Minibinder variants against a RecJ OB domain-containing protein

The target is a RecJ OB domain-containing protein from a marine sediment metagenome.

Target sequence, possibly a single domain: MICLVKDLSEILKLAKLEGEQKRAEDIVGLPIIIESFTVHKSKLYDSDFLNVQGIDDYGKKFWFNIGSQPVIETLKSIEGSLPVRCKLEKRTGDKGFDYYILVSAKPSAQGE

Starting binder sequence: SYSDDEVIKIAMAILLGKDASDEEKLRIGRLLARAAKRGNKDAKMFLGAFIDKYDNIMLPLFNQ

Backbone model:
């Protein structure tokens, strides 16, 4: 494995992340603002995950990694609309495993 | 030696709480990634779940 040497662009992306690193499980169900994300790719496996910059419900910056495909797809599709207020929710897949999705942070009565 | 279906069954067992070492989790993660590259959509979803739950363990998959 020759991955010990990183490209400058990868270092610069990581250096821009602000705040405490959290896990998706630590922020599920909490209203957050997602400010931006960067893609972390494996050329060997043609797979990716995101480093996501957020603001918690206290106004503090934090960041997290996300591999759940519905979240990745949603964030990529709305990138031009960030920052966005939202929530992670946990779902159970057809095969019995848990994954995350992004949903509105607002109650339905206020989400007009 | 493992088929994609066997890898997915092992991955599901680990996600549901079967005890596994970090090395075993990474090995299964690599097998999921290979299956996902071949177009296996279930493997892609299980790899995502492994990244979500075991992100530090899965980092070597992405040091390429």
């Amino acid at each position: 494995m020759i991955c010990l040497v990183k490209d400058l662009s990868e270092i610069l992306k990581l250096a821009k992340l602000e705040g405490e690193q959290k896990r998706a499980e630590d922020i599920v169900g909490l209203p957050i603002i997602i400010e931006s994300f960067t893609v972390h790719k494996s050329k060997l496996y043609d797979s990716d995950f995101l480093n996501v910059q957020g603001i918690d419900d206290y106004g503090k910056k934090f960041w997290f990694n996300i591999g759940s495909q519905p979240v990745i797809e949603t964030l990529k599709s709305i990138e031009g609309s960030l920052p966005v207020r939202c929530k992670l929710e946990k779902r159970t897949g057809d095969k019995g495993f848990d994954y995350y999705i992004l949903v509105s942070a607002k109650p339905s009565a206020q989400g007009e | 030696s493992y088929s994609d279906d066997e890898v997915i069954k092992i991955a599901m067992a680990i996600l549901l709480g079967k005890d596994a070492s970090d090395e075993e989790k990474l090995r299964i993660g690599r097998l999921l990634a290979r299956a996902a590259k071949r177009g296996n959509k279930d493997a892609k979803m299980f790899l995502g779940a492994f990244i979500d739950k075991y992100d530090n363990i899965m980092l070597p998959l992405f040091n390429q």

All structures and outcomes here are computed, and none rests on a binding measurement.

1. F62M+Q64H underperforms the starting design in silico, so the start remains the current lead. Binder F62 rests against target S42, S47, D48 and F49, while binder Q64 only grazes target S42, K43 and L44. The variant cannot be placed reliably on the target. Methionine may be a poor substitute for the flat ring, but neither change is tested alone.

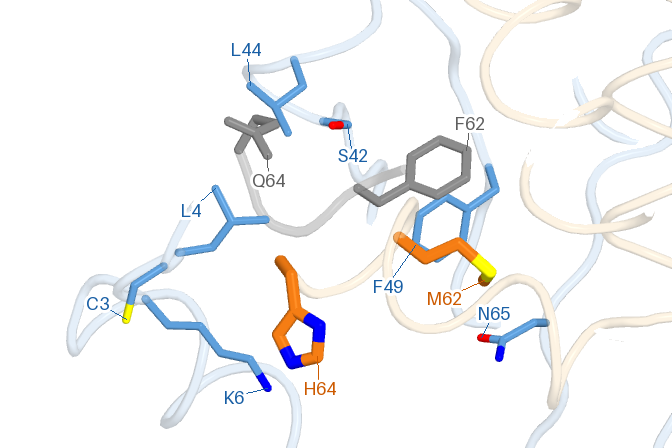
F62M+Q64H with target S42, L44 and F49; old side chains are gray, new ones orange and target residues blue. Dashes in these pictures mark polar contacts in a single prediction; the text follows the consensus of the predictions, so the two can differ.

2. A33E+M45E is predicted to impair binding. A33 in binder helix 2 lies against target Y45, and M45 in helix 3 against target F97. No dependable complex emerges, plausibly because charged groups replace nonpolar ones beside aromatic rings.

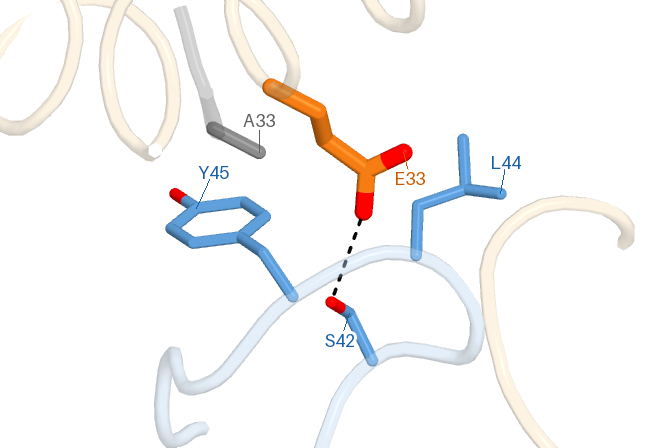
A33E with target S42, L44 and Y45.

3. D55L comes out ahead in the prediction and becomes the current lead. In binder helix 4, the aspartate hydrogen-bonds to target Q21 and N65 and forms a salt bridge with target R23. Leucine trades these for packing against target F49 and N65, and binder M45 gains contact with target Y99. Covering the F49 ring appears to be worth more than polar bonds that must compete with water.

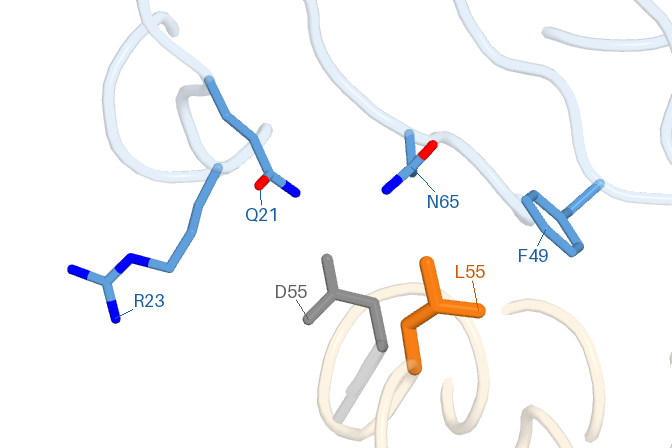
D55L with target Q21, R23, F49 and N65.

4. The predicted effect of D52L+L59F is strongly negative. D52 in binder helix 3 hydrogen-bonds to the backbone of target G67 and S68 and to the S68 side chain, and also touches target Y100. Binder L59 meets target F49. The variant has no trustworthy placement. A leucine side chain cannot make those bonds, a likely cause, though the larger ring at 59 may contribute.

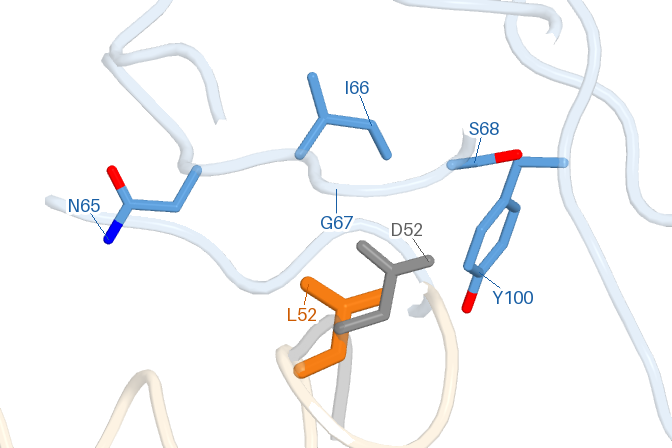
D52L with target G67, S68 and Y100.

5. F46L+I51V outperforms the current lead in silico by a wide margin, and both changes are carried forward. In binder helix 3, F46 contacts target K95 and F97, whereas L46 contacts only F97. Binder V51 keeps the isoleucine's partners, target F49 and G67, and binder L15 now reaches target F97. Smaller hydrophobic side chains may let the binder settle more snugly, but the contacts explain neither the size of the gain nor which change supplies it.

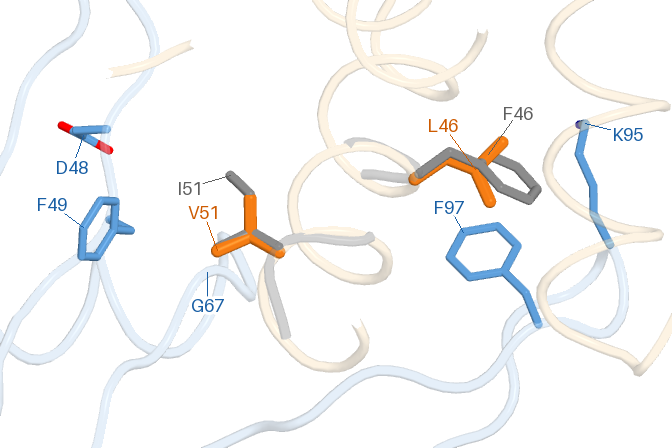
F46L+I51V with target F49, G67, K95 and F97.

6. R30A+G48N is predicted to be very harmful. Binder R30 leans on target Y45, and G48 in binder helix 3 just brushes target G67 and S68. The new arrangement is uncertain. Alanine shortens the reach toward Y45, while asparagine may crowd a spot where glycine lets the helix approach the target loop.

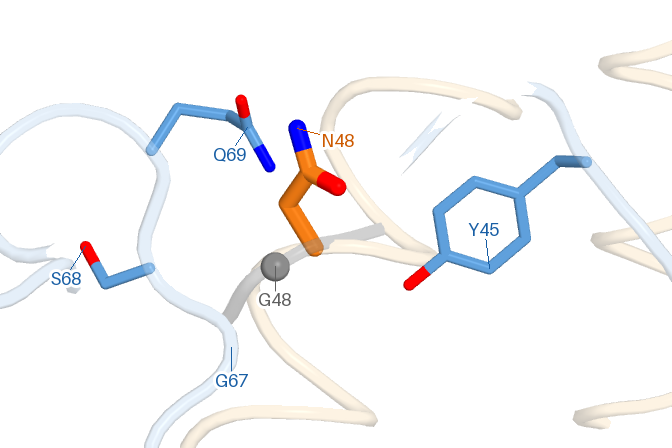
G48N with target G67, S68 and Q69.

7. K44S+D52Q comes out far behind in the prediction. Binder K44 lies along target Q69, and binder D52 holds the target loop at G67 and S68. No convincing fit is found for the variant. Serine may fall short of Q69, and glutamine, although polar, is longer than aspartate and lacks its charge.

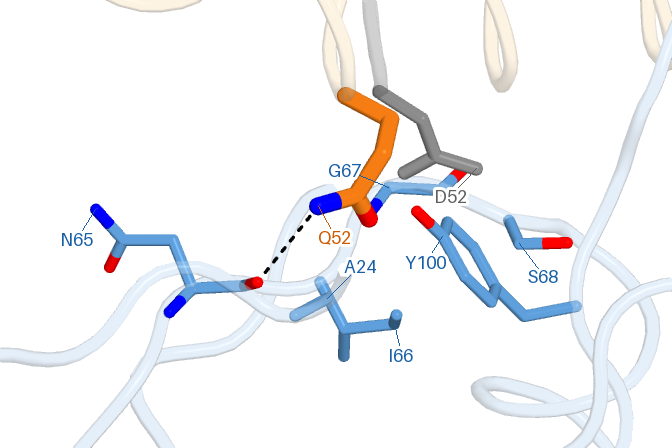
D52Q with target G67, S68 and Y100.

8. R30V+L55F is predicted to improve binding, and this step supplies the new current lead. Both binder positions keep their partners: target Y45 for 30, and target F49 and N65 for 55. Binder D52 loses its packing against target S68 but retains its hydrogen bonds. A ring may cover F49 better, and valine may offer Y45 a compact nonpolar surface, though the credit cannot be divided.

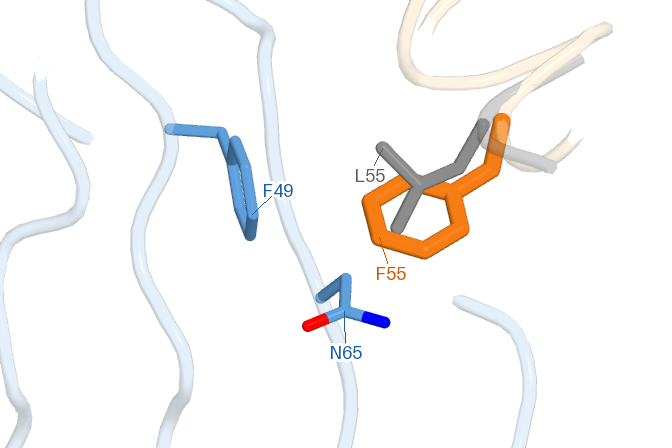
L55F with target F49 and N65.

9. D52A underperforms severely in silico. Alanine removes the binder carboxylate that bonds to target G67 and S68, and the complex is no longer well defined. As a lone change, it shows how much the prediction depends on this aspartate, probably through its hydrogen bonds to the loop.

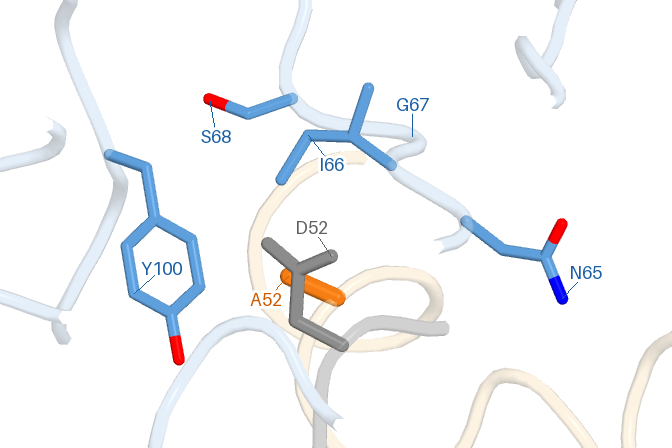
D52A with target G67, S68 and Y100.

10. For R34K+G48N, the predicted effect is strongly negative. Binder R34 packs against target Y45, and binder G48 skims target G67 and S68; the new contacts cannot be assigned. Lysine preserves the positive charge, and G48N also appears in step 6, so suspicion falls on the asparagine without isolating it.

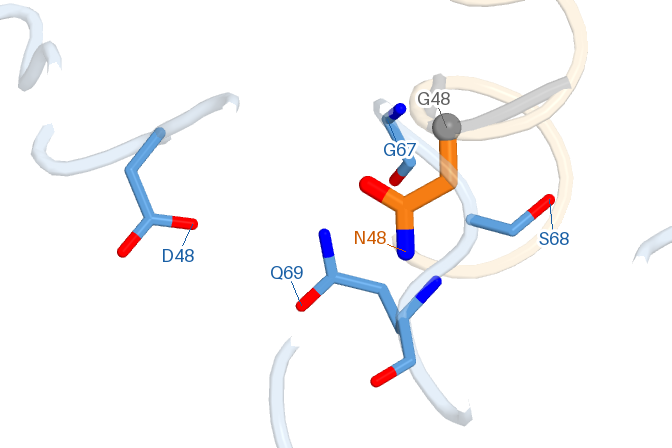
G48N, overlaid on the earlier design's pose, with target G67, S68 and Q69.

11. D52S+F62M is predicted to impair binding greatly. It alters both the binder's hydrogen bonding group at target G67 and S68 and its ring against target S42, S47, D48 and F49. The binding mode is left unresolved. Serine's single hydroxyl probably cannot replace a carboxylate, and methionine may add to the loss.

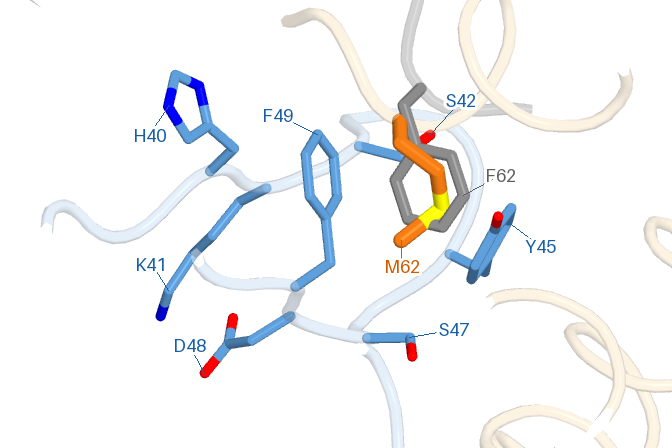
F62M with target S42, S47, D48 and F49.

12. F62G falls far behind the current lead in the prediction. The binder loses the whole side chain that covers target S42, S47, D48 and F49, and no reliable complex remains. This suggests that the ring anchors helix 4 on the target's strands, although glycine could also loosen the helix itself.

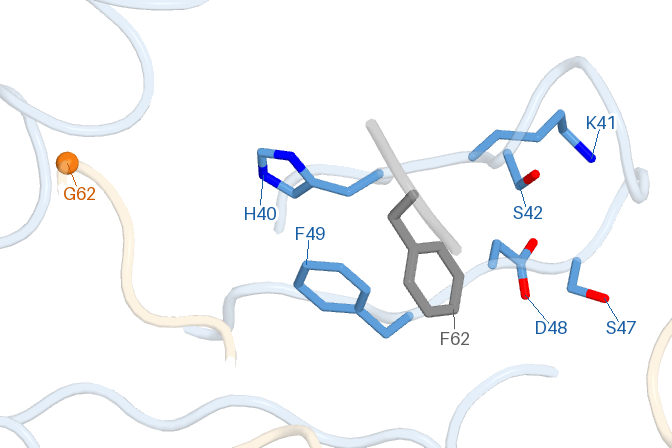
F62G, overlaid on the earlier design's pose, with target S42, S47, D48 and F49.

13. M45I+D52S is predicted to be very harmful. In the current lead, binder M45 spans target Q69, P70, F97 and Y99, while binder D52 bonds to target G67 and S68. The variant's position is unclear. Branched isoleucine may not follow the surface as flexible methionine does, but losing the aspartate could be enough on its own.

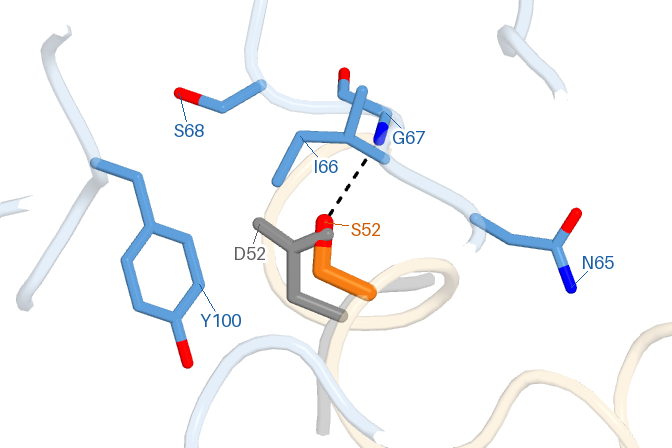
D52S with target G67, S68 and Y100.

14. G48N+V51F underperforms heavily in silico. Binder G48 and V51 both lie by target G67, the glycine only lightly in contact. With no credible model of the new complex, crowding is only an inference: both changes add bulk where helix 3 passes the target loop.

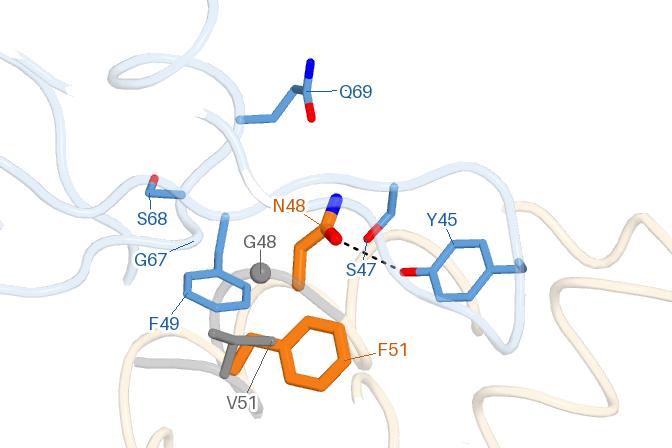
G48N+V51F with target F49, G67 and S68.

15. K44R+D52E has a large negative predicted effect. Each change preserves a binder charge, at 44 beside target Q69 and at 52 beside target G67, S68 and Y100, yet the variant finds no definite placement. Glutamate's extra methylene may push the carboxylate out of hydrogen bonding position, though the arginine could share the blame.

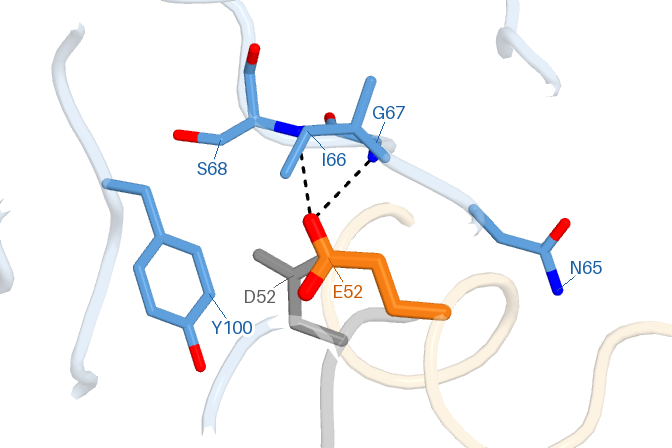
D52E with target G67, S68 and Y100.

16. K44Q+L61T comes out far behind in the prediction. Binder K44 contacts target Q69, while binder L61 packs against target Y45 and hydrogen-bonds through its backbone to target S42. The resulting interface is too uncertain to read. Threonine is smaller, more polar and less suited to a helix than leucine, so it may disturb both L61 contacts, but its effect is not separated from that of K44Q.

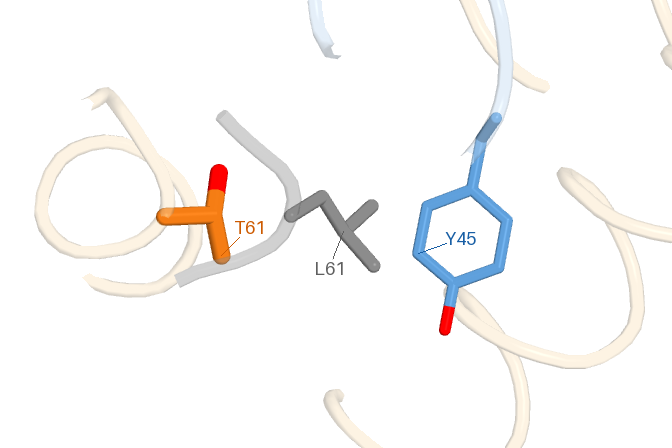
L61T, overlaid on the earlier design's pose, with target Y45.

17. G48Y+F62Y is predicted to impair binding sharply. The binder gains a large ring where glycine grazes target G67 and S68, and a hydroxyl on the ring that meets target S42, S47, D48 and F49. No dependable structure results. Crowding at 48 could account for this, leaving the tolerance for tyrosine at 62 unknown.

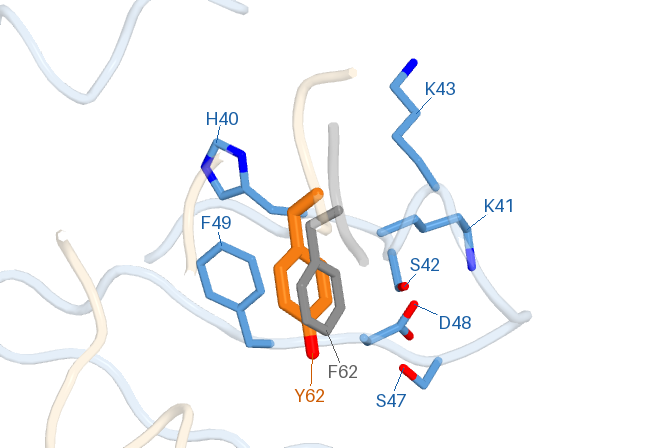
F62Y with target S42, S47, D48 and F49.

18. G48I is predicted to be highly harmful. Binder G48 makes only faint contact with target G67 and S68, yet replacing it alone leaves no well-defined complex. Its value seems to be the room it leaves, a reading that also fits the variants with asparagine or tyrosine here.

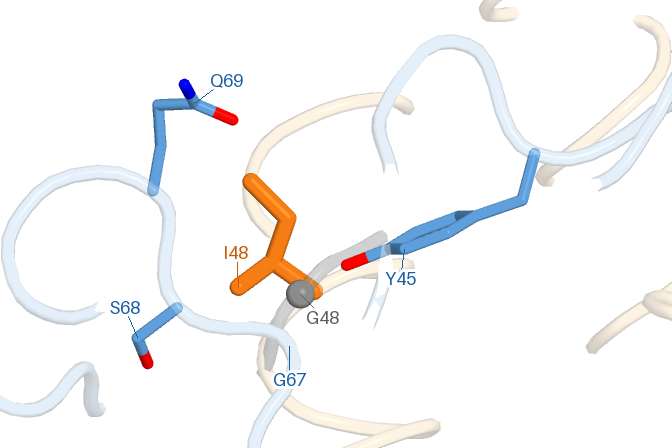
G48I with target G67, S68 and Q69.

19. D52T underperforms the current lead in silico by a wide margin. Binder T52 still hydrogen-bonds to the backbone of target G67 and S68 and touches target Y100, while its other packing shifts from target G67 to I66. The bond to the S68 side chain disappears, and binder L15 loses target F97. Backbone bonds alone therefore seem insufficient without aspartate's charge and geometry.

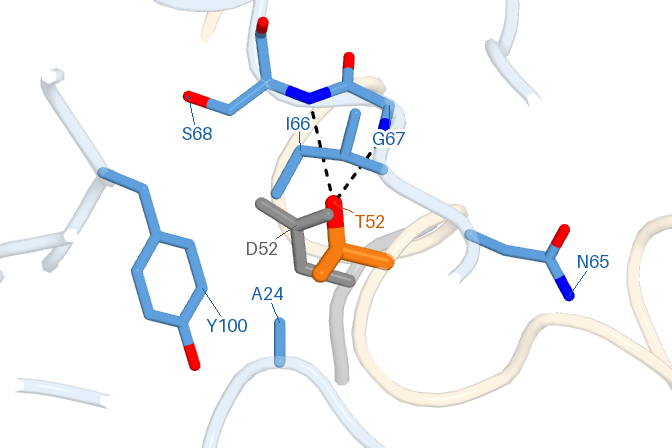
D52T with target I66, G67, S68 and Y100.

The best design overall is the one from step 8, which carries R30V+F46L+I51V+D55F relative to the start. It comes out far ahead of the start in the prediction, and its interface is modelled with confidence.

Final binder sequence: SYSDDEVIKIAMAILLGKDASDEEKLRIGVLLARAAKRGNKDAKMLLGAFVDKYFNIMLPLFNQ

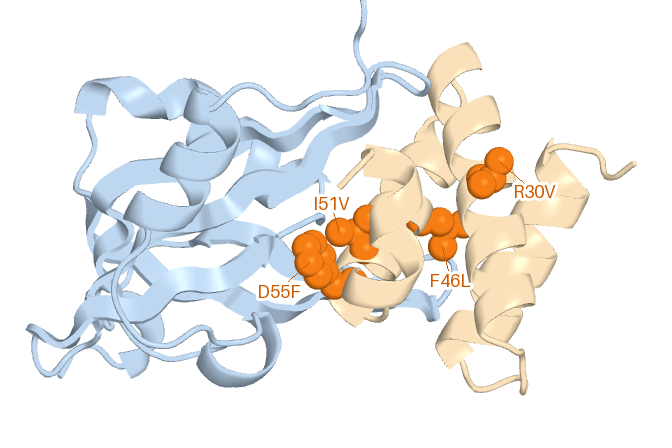
The whole final complex, with the target pale blue, the binder pale orange and side chains that differ from the start as orange spheres.

The predictions favor a binder that fits closely against the target loop at G67 and S68, with aspartate at binder position 52 to make hydrogen bonds and glycine at 48 to leave room. On the target's strands they favor hydrophobic side chains from helix 4: binder F55, L59 and F62 all meet target F49, and leucine at 55 is preferred to aspartate despite the lost salt bridge.

Two more target rings carry the modelled interface. Target F97 is surrounded by nonpolar binder residues M12, L15, M45, L46 and A49, with binder D42 forming a salt bridge to nearby target K95. Target Y45 is covered by binder V30, A33, R34, K37 and L61. Binder L46 with V51, and V30 with F55, are supported only as pairs.

The predictions argue most directly against replacing binder D52, adding a side chain at 48 or stripping the ring from 62. Changes at binder 44, acidic residues at 33 and 45, a ring at 51 and threonine at 61 also warrant caution, though they appear only alongside other changes.